# A nanobody interface on the loops of zebrafish Lrrc39

## The target surface

The nanobody studied here covered a patch of neighbouring loops on leucine-rich repeat-containing protein 39 (Lrrc39) from Danio rerio. Aspartates and glutamates were plentiful on this surface, interspersed with arginines, uncharged polar residues and a few hydrophobic side chains. All structures and binding changes were computed predictions, and none was measured.

Target sequence: MTGVTVCCGTVNSIKALWETRIKKTKDDLKKEKEQKDRRAVGRLTGAWEDRIILAKLKEKIVTEEGRVILRIEKEEWKTLPPALVQLSQIQEWQLHRIGLQRIPRFISSFQSLIVLDLSRNSVTEIPKEIGKLTRLRELLLSYNRVSYVPEELGCCENLEKLELAMNRDLDELPTQLSNLKKLSHLDLSMNQFTTIPDCVVNLPSLEWLDMGSNILETLPDNIHRMEKLHTLWLPRNELEYLPDNISRMKSLDTLVLSKNKLRDIPPLMEGMSNLRFVNFRDNPLTYDVTLPDLNEDVEEEENDREMFGREFMNFYIQEARKRGSQNFTSVLNVMLEGVSETA

Starting nanobody sequence: EVQVVESGGGLVQPGGSLRLSCAASGFTFSSGKYAMAWYRQAPGNQHERVAIITSQGNTNYRDSVKGRFTISRDNAKNTGYLQMNSLKSEDTAVYYCATMYWSETGQRPELDYWGQGTQVTVSS

Predicted structure:
Amino acid sequence: MTGVTVCCGTVNSIKALWETRIKKTKDDLKKEKEQKDRRAVGRLTGAWEDRIILAKLKEKIVTEEGRVILRIEKEEWKTLPPALVQLSQIQEWQLHRIGLQRIPRFISSFQSLIVLDLSRNSVTEIPKEIGKLTRLRELLLSYNRVSYVPEELGCCENLEKLELAMNRDLDELPTQLSNLKKLSHLDLSMNQFTTIPDCVVNLPSLEWLDMGSNILETLPDNIHRMEKLHTLWLPRNELEYLPDNISRMKSLDTLVLSKNKLRDIPPLMEGMSNLRFVNFRDNPLTYDVTLPDLNEDVEEEENDREMFGREFMNFYIQEARKRGSQNFTSVLNVMLEGVSETA
Amino acid sequence: EVQVVESGGGLVQPGGSLRLSCAASGFTFSSGKYAMAWYRQAPGNQHERVAIITSQGNTNYRDSVKGRFTISRDNAKNTGYLQMNSLKSEDTAVYYCATMYWSETGQRPELDYWGQGTQVTVSS
């Protein structure tokens, strides 16, 4: 029913009802006052804390060579406060070892950002808002916990340098990464890549690639599409052979292949005229080859000569040709003269 | 102490199937840091990687087994698997399960934990 109490008792019963009502009213008024006081203190405390936080952040701003830099190192900032948006003119974030767990979504407000260096933090996610940073040239996230790269990173049309080393779980990239027309430097070392992603092979301006300390077993047959690549770091993988097309990488100057499972060196690599530094150290190469003494003054560097540089590579190829069968010699001649048949 | 124990090997005829298991103890797959791989070794040969599954579940296969073998992991049971279909005589080998771990210091993965292996023999 309506729950209306009908007063049908004595004067004492009516008095008790009024006393109960009075008590309830007092309790309600007390609760309301306490709630109002908490909101007022919370409002003042919040505004005061925002001013204190902003003042602390302003103390971290330096100007170097005309750039406005936010620099914080070895000070705990698990999250960045929204008040930071008031400093949206910042051109570089240099935030190292601050325990940062998240790139804030308000990063999109920092339209002047050229360098975002968050190395050695605890960042787990690159927000899609990163794609709004069209002036960004460098994104440095090495030694974090990033396991996924959003496709929106492909919208950073001025990005020149991307470092994602030592994120441990990272094993793939979005296809849209190939949209980065200016990307020249890519560090993907110390992750779980099992192959070089197609989007990396399709980067038109890539000059420097590190995929060392991954779990690569093979390289893509179309690796030669990286026409501007001059430095390729692949140490500490599980590579068993190199594709023949590696010899078509005409810009390649430096190739590090130490600590893999390579049995042989492709003979066509002998023709790679730009290759200055090549390292085959700690591979189970089929032949045990020692360079002849050419200069007494270089004896202390003999180990580096054997497994480092073009001289060792060419000598190994020549020795493998001599020690191999006639079949090996026949195969090598076909490879050096190019394809005389369809395959 | 971290240990892996392989099982499920045996003698099969060409075209047959086997399912290998890798039981791990002393660590958990759910930690999210481990890749798991199957290797095999025939007498006189080096170990060769047959299949790998990353901590995020992405897989890669040796060309000679692609389409015939399937690697998987069950993090709740702390167990990895290799489903081997359409077996051929050249698949005859001892199969080993191994885990790969990235330390927080940035050192490369190591093949740290091998079991004794399980024999797979494919003969007519």

Residues were numbered sequentially along each chain, without an antibody numbering scheme. In the starting model, the nanobody's second complementarity-determining region (CDR2) formed hydrogen bonds with target Asp169, Asp171 and Gln192, while Trp102 of CDR3 lay against target Arg168 and the adjacent loops. Nanobody Ile52 and Met100 met target Ile215. The framework also took part, with Tyr39, Arg49 and Arg62 engaging an acidic stretch formed by target Glu217, Glu238 and Glu240. Each design was made from, and compared with, the best sequence up to that point, called the template.

## The CDR3 loop and the CDR2 contacts

Replacing nanobody Ser103 with Ile and Glu104 with Ala gave a large predicted loss of binding. Both CDR3 residues had only grazed target Met166 and Arg168, and the altered nanobody could not be placed reliably. Such marginal contacts did not explain the loss, and the effects of the two replacements could not be separated.

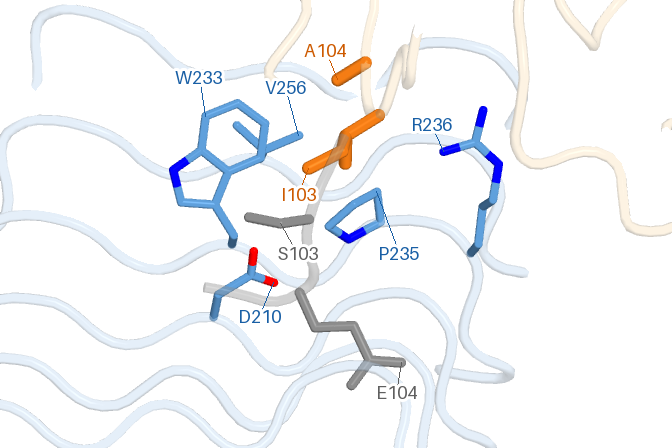
Nanobody Ser103 to Ile and Glu104 to Ala, with the template superposed on the new pose, showing old side chains in gray, new ones in orange, and target Asp210, Trp233, Pro235, Arg236 and Val256 in blue. The close-ups each come from a single predicted structure, whose polar contacts are dashed; a bond that most other predictions lack is treated as absent in the text.

In CDR2, Asn60 to Tyr was predicted to impair binding severely. The asparagine had rested against target Thr194, whereas the tyrosine design had no dependable binding mode. An aromatic ring may have been too large for the space occupied by the short amide.

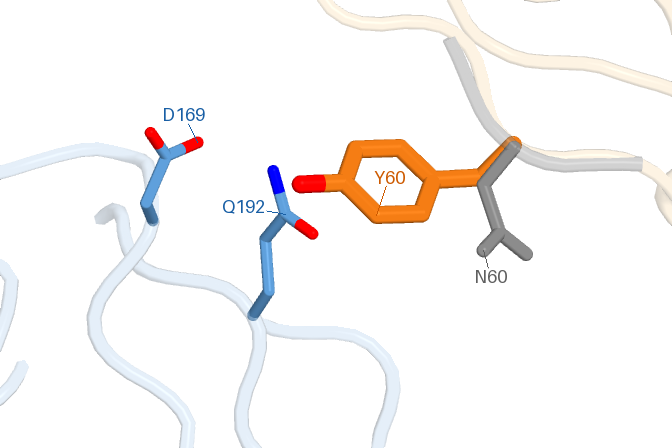
Nanobody Asn60 to Tyr, overlaid in the new pose with target Asp169 and Gln192.

Gln107 to Met, in CDR3, left predicted binding essentially unchanged. Neither side chain made a lasting contact with the target. Small adjustments appeared elsewhere: nanobody Glu104 gained a salt bridge to target Arg145, for example, while Trp102 lost its hydrogen bond to the backbone of target Asn191. The starting sequence remained the template.

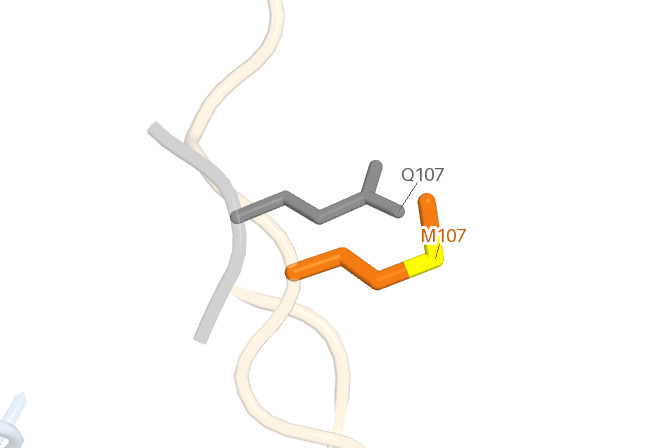
Nanobody Gln107 to Met, with no target residue near enough to be drawn.

A large predicted loss followed the pairing of Thr54 to Arg with Glu104 to Ala. Nanobody Thr54 had hydrogen-bonded to target Asp171 and fitted closely against both it and Gln192, while Glu104 had been peripheral. No convincing complex emerged after the change. Arginine can pair with aspartate, but its length may have been unsuitable at such close range. Because Glu104 to Ala had also featured in the first design, either replacement could have been responsible.

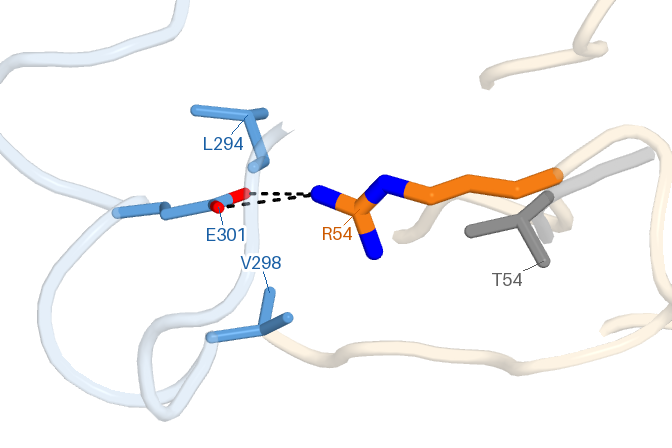
Nanobody Thr54 to Arg, overlaid in the new pose with target Leu294, Val298 and Glu301.

Gln107 to Trp produced a predicted gain. Where glutamine had found no steady partner, the indole lay against target Ile215, Asn237 and Glu238. Some contacts were given up, including those of nanobody Trp102 with target Met190 and nanobody Arg108 with target Arg236. Since methionine had made no difference here, hydrophobicity alone seemed insufficient, and the broad, rigid ring probably covered surface that a flexible chain did not. This design became the template.

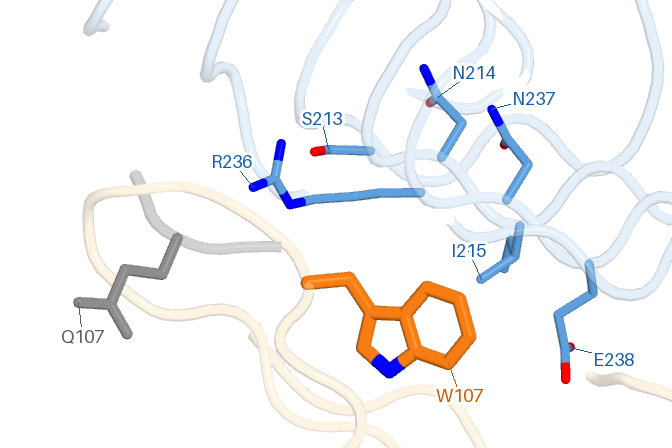
Nanobody Gln107 to Trp, overlaid in the new pose with target Ser213, Asn214, Ile215, Arg236, Asn237 and Glu238.

## The surface around target Arg168 and Ile215

Together, nanobody Thr54 to Asn and Met100 to Ile were predicted to impair binding greatly. In the template, Thr54 still bonded to target Asp171, while Met100 only brushed Ile215 and Glu238. The new design had no reliable position on the target. Asparagine can also donate hydrogen bonds, so the compact, branched shape of threonine may have mattered, although an effect of Ile100 could not be excluded.

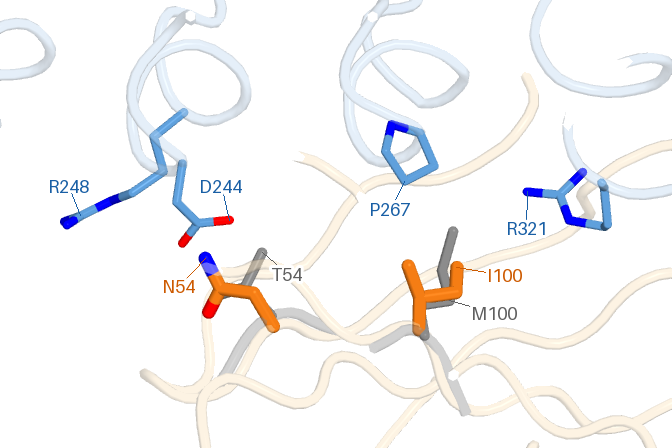
Nanobody Thr54 to Asn and Met100 to Ile, overlaid in the new pose with target Asp244, Arg248, Pro267 and Arg321.

The combination of Lys33 to Thr, Met100 to Arg and Arg108 to Tyr made no appreciable difference to predicted binding. Lys33, in CDR1, had sat near the similarly charged target Arg168, and threonine now made contact there without that repulsion. Tyr108 likewise removed a positive charge beside target Arg236, which it scarcely reached, and Arg100 formed a salt bridge with target Glu238. However, nanobody Trp107 lost contact with Glu238, and nanobody Glu48 approached the like-charged target Glu240. These effects may have cancelled, and the replacements were not kept.

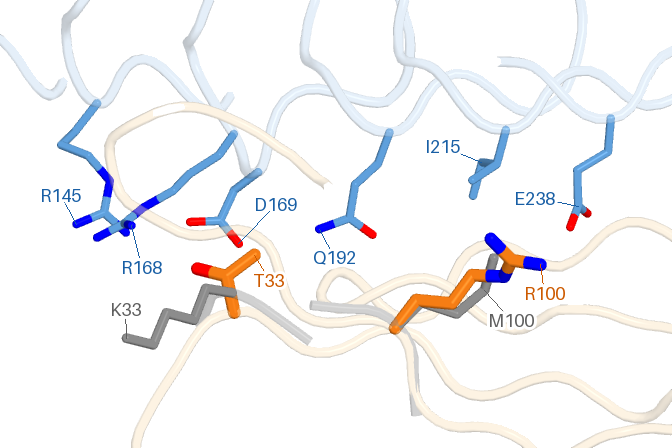
Nanobody Lys33 to Thr and Met100 to Arg, with target Arg145, Arg168, Asp169, Gln192, Ile215 and Glu238.

For Gly106 to Lys, in CDR3, the predicted loss was large. Glycine had been in only faint contact with target Met166 and Met190, and with lysine the arrangement of the complex became uncertain. The loop may have needed glycine's backbone freedom, or lacked room for a long, charged side chain.

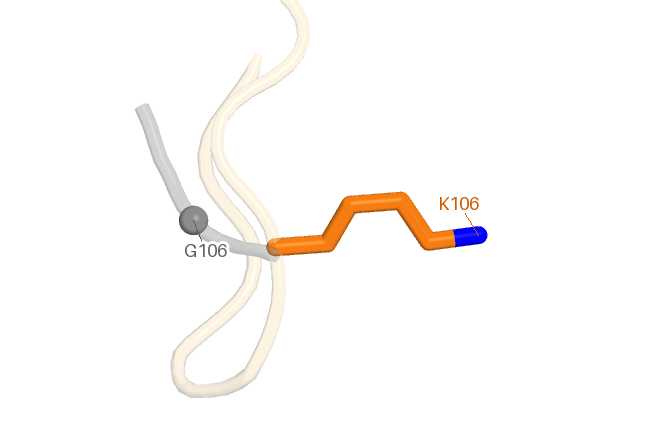
Nanobody Gly106 to Lys, overlaid in the new pose, with no target residue within drawing range.

Ile52 to Met was predicted to impair binding sharply. This CDR2 isoleucine had nestled against target Thr194 and Ile215, but the methionine design yielded no trustworthy placement. As both residues are hydrophobic and similar in volume, the result suggested a requirement for shape.

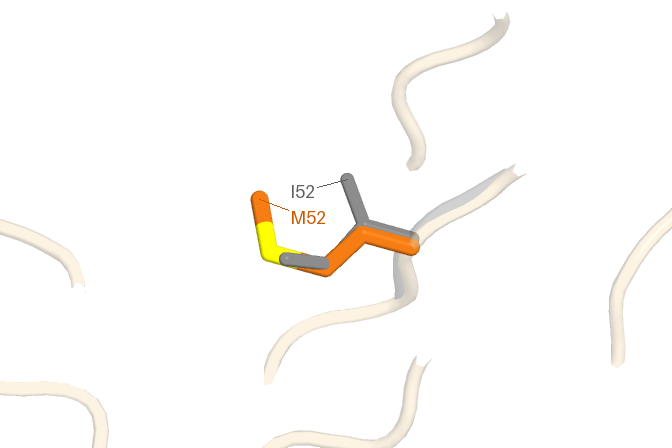
Nanobody Ile52 to Met, overlaid in the new pose, with no target residue close enough to appear.

## The acidic sites facing the CDRs

A design carrying Lys33 to Ser, Thr54 to Tyr and Met100 to Lys showed a large predicted loss. Its binding mode was unresolved, so no new contacts could be assigned. Of the original residues, Lys33 had faced target Arg168 and Met100 had been loosely engaged, whereas Thr54 had been closely fitted to target Asp171 and Gln192. Every design that replaced Thr54 fared badly, which pointed to that position, although it was never changed alone.

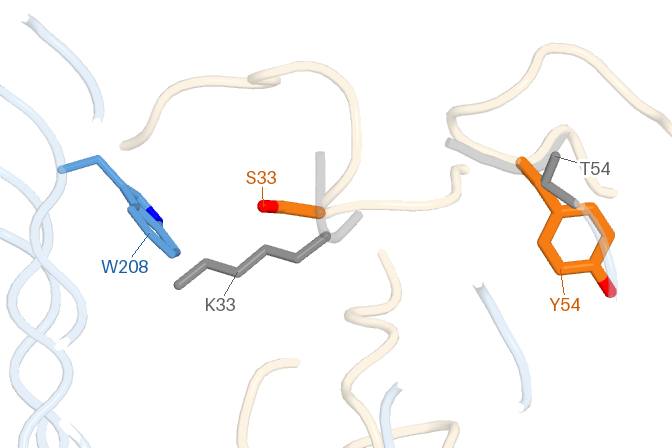
Nanobody Thr54 to Tyr and Lys33 to Ser, overlaid in the new pose with target Trp208.

Ser55 to Tyr, Gln56 to Lys and Met100 to Lys were jointly predicted to improve binding. In CDR2, Tyr55 gave up the serine's side-chain hydrogen bonds to target Asp169 and Gln192, but leaned on Asp169 and kept the backbone bond to Gln192. Lys56 still hydrogen-bonded to target Ser147 and added a salt bridge to Asp171. In CDR3, Lys100 lay along target Ile215 and paired with Glu238. The unchanged nanobody Lys33 also acquired a salt bridge, to target Asp169.

Better charge complementarity with the acidic loops was a plausible cause, though no single replacement could be credited. The result also showed that Lys100, present in the preceding design, was tolerated in this setting. All three replacements joined Trp107 in the template.

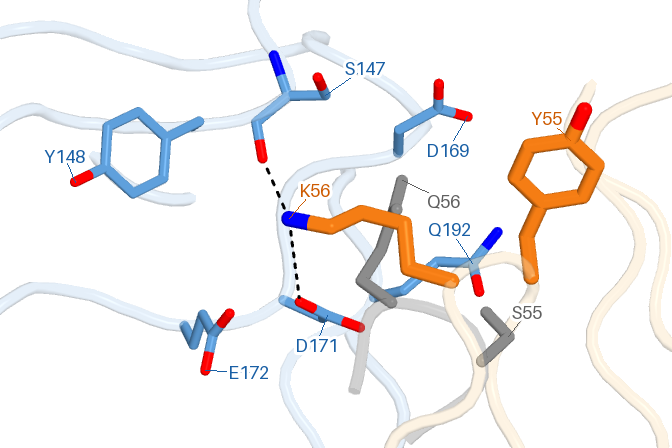
Nanobody Gln56 to Lys and Ser55 to Tyr, with target Ser147, Tyr148, Asp169, Asp171, Glu172 and Gln192.

## The loops bearing target Arg168 and Thr194

Predicted binding held about level when nanobody Trp102 was changed to Asn. Tryptophan had spread across target Arg168, Asn191, Gln192 and Ile215. Asparagine stayed against Arg168 and hydrogen-bonded to the backbones of Arg168 and Met190. New hydrogen bonds also arose from nanobody Asn58, Tyr101 and Trp107, although Trp107 lost some packing. Polar contacts may therefore have compensated for the missing ring. The template retained tryptophan.

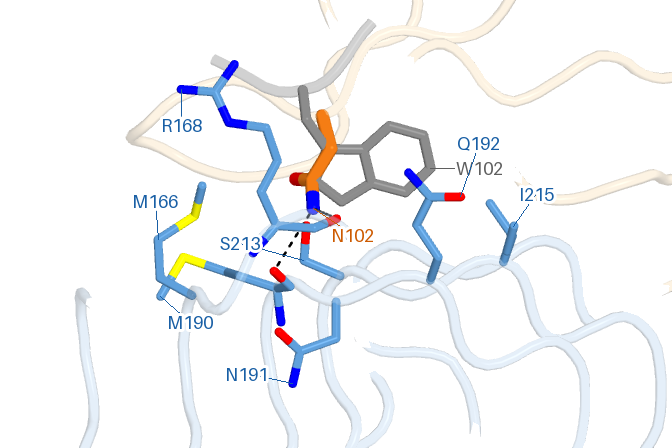
Nanobody Trp102 to Asn, with target Met166, Arg168, Met190, Asn191, Gln192, Ser213 and Ile215.

Made alone, Lys33 to Ser brought a predicted gain. Serine remained against target Arg168, exchanged the lysine's salt bridge to Asp169 for a hydrogen bond, and lacked its backbone bond to Gln192. Meanwhile, nanobody Trp107 traded contact with target Asn237 for Asn214. The contacts did not clearly account for the gain, but a small neutral residue may have sat more comfortably beside Arg168. Ser33 was carried forward, and its effect here cast further suspicion on Tyr54 in the earlier combination.

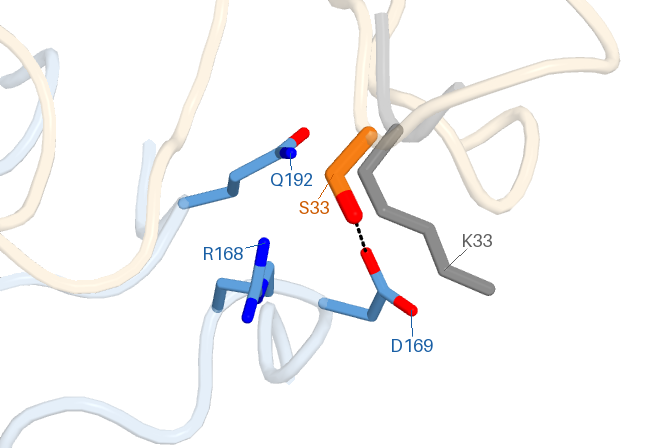
Nanobody Lys33 to Ser, with target Arg168, Asp169 and Gln192.

Ile52 to Thr led to a predicted loss and was not adopted. The shorter, more polar side chain hardly reached target Thr194 and Ile215, against which isoleucine had fitted. New framework contacts, including a salt bridge from nanobody Arg49 to target Glu217, apparently did not compensate. Taken with the methionine result, this suggested that the position needed both branching and sufficient nonpolar bulk.

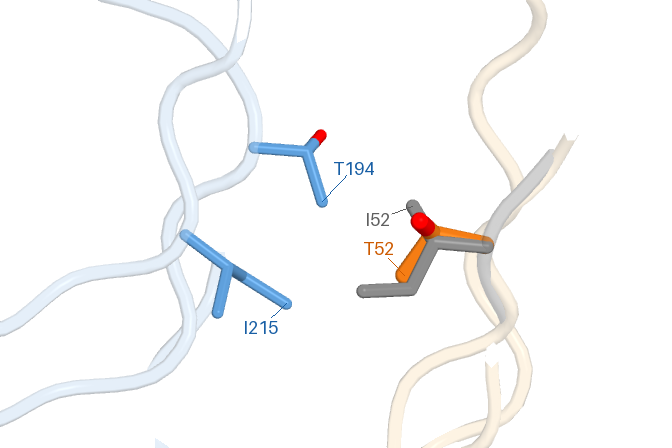
Nanobody Ile52 to Thr, with target Thr194 and Ile215.

## The interface as a whole

The best design carried Lys33 to Ser, Ser55 to Tyr, Gln56 to Lys, Met100 to Lys and Gln107 to Trp. Its interface was modelled with confidence, and its predicted binding was far better than that of the starting nanobody.

Best nanobody sequence: EVQVVESGGGLVQPGGSLRLSCAASGFTFSSGSYAMAWYRQAPGNQHERVAIITYKGNTNYRDSVKGRFTISRDNAKNTGYLQMNSLKSEDTAVYYCATKYWSETGWRPELDYWGQGTQVTVSS

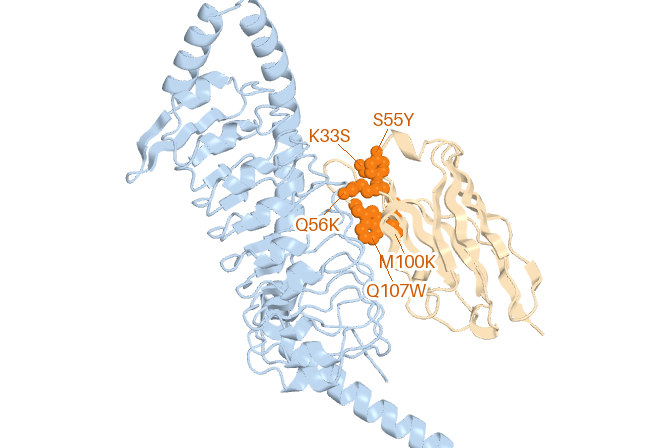
The whole final complex, with the target in pale blue, the nanobody in pale orange, and side chains that differ from the start as orange spheres.

The predictions favored a binder that surrounded target Ile215 with well-shaped nonpolar side chains, namely isoleucine at position 52 and tryptophan at 107. They also favored lysines at 56 and 100, facing target Asp171, Glu172 and Glu238, as a set with tyrosine at 55. Beside target Arg168, serine was preferred to lysine at position 33, while position 102 accepted either tryptophan's packing or asparagine's hydrogen bonds. Nanobody Thr54 and Asn58 bonded to target Asp171, and framework Tyr39, Arg49 and Arg62 engaged the target's glutamates, although of these only Thr54 was varied.

The predictions disfavored a flexible or smaller polar residue at position 52, an aromatic ring in place of Asn60, and a long charged chain in place of Gly106. On the evidence of combined replacements, they also argued for leaving Thr54 and the Ser103–Glu104 pair intact.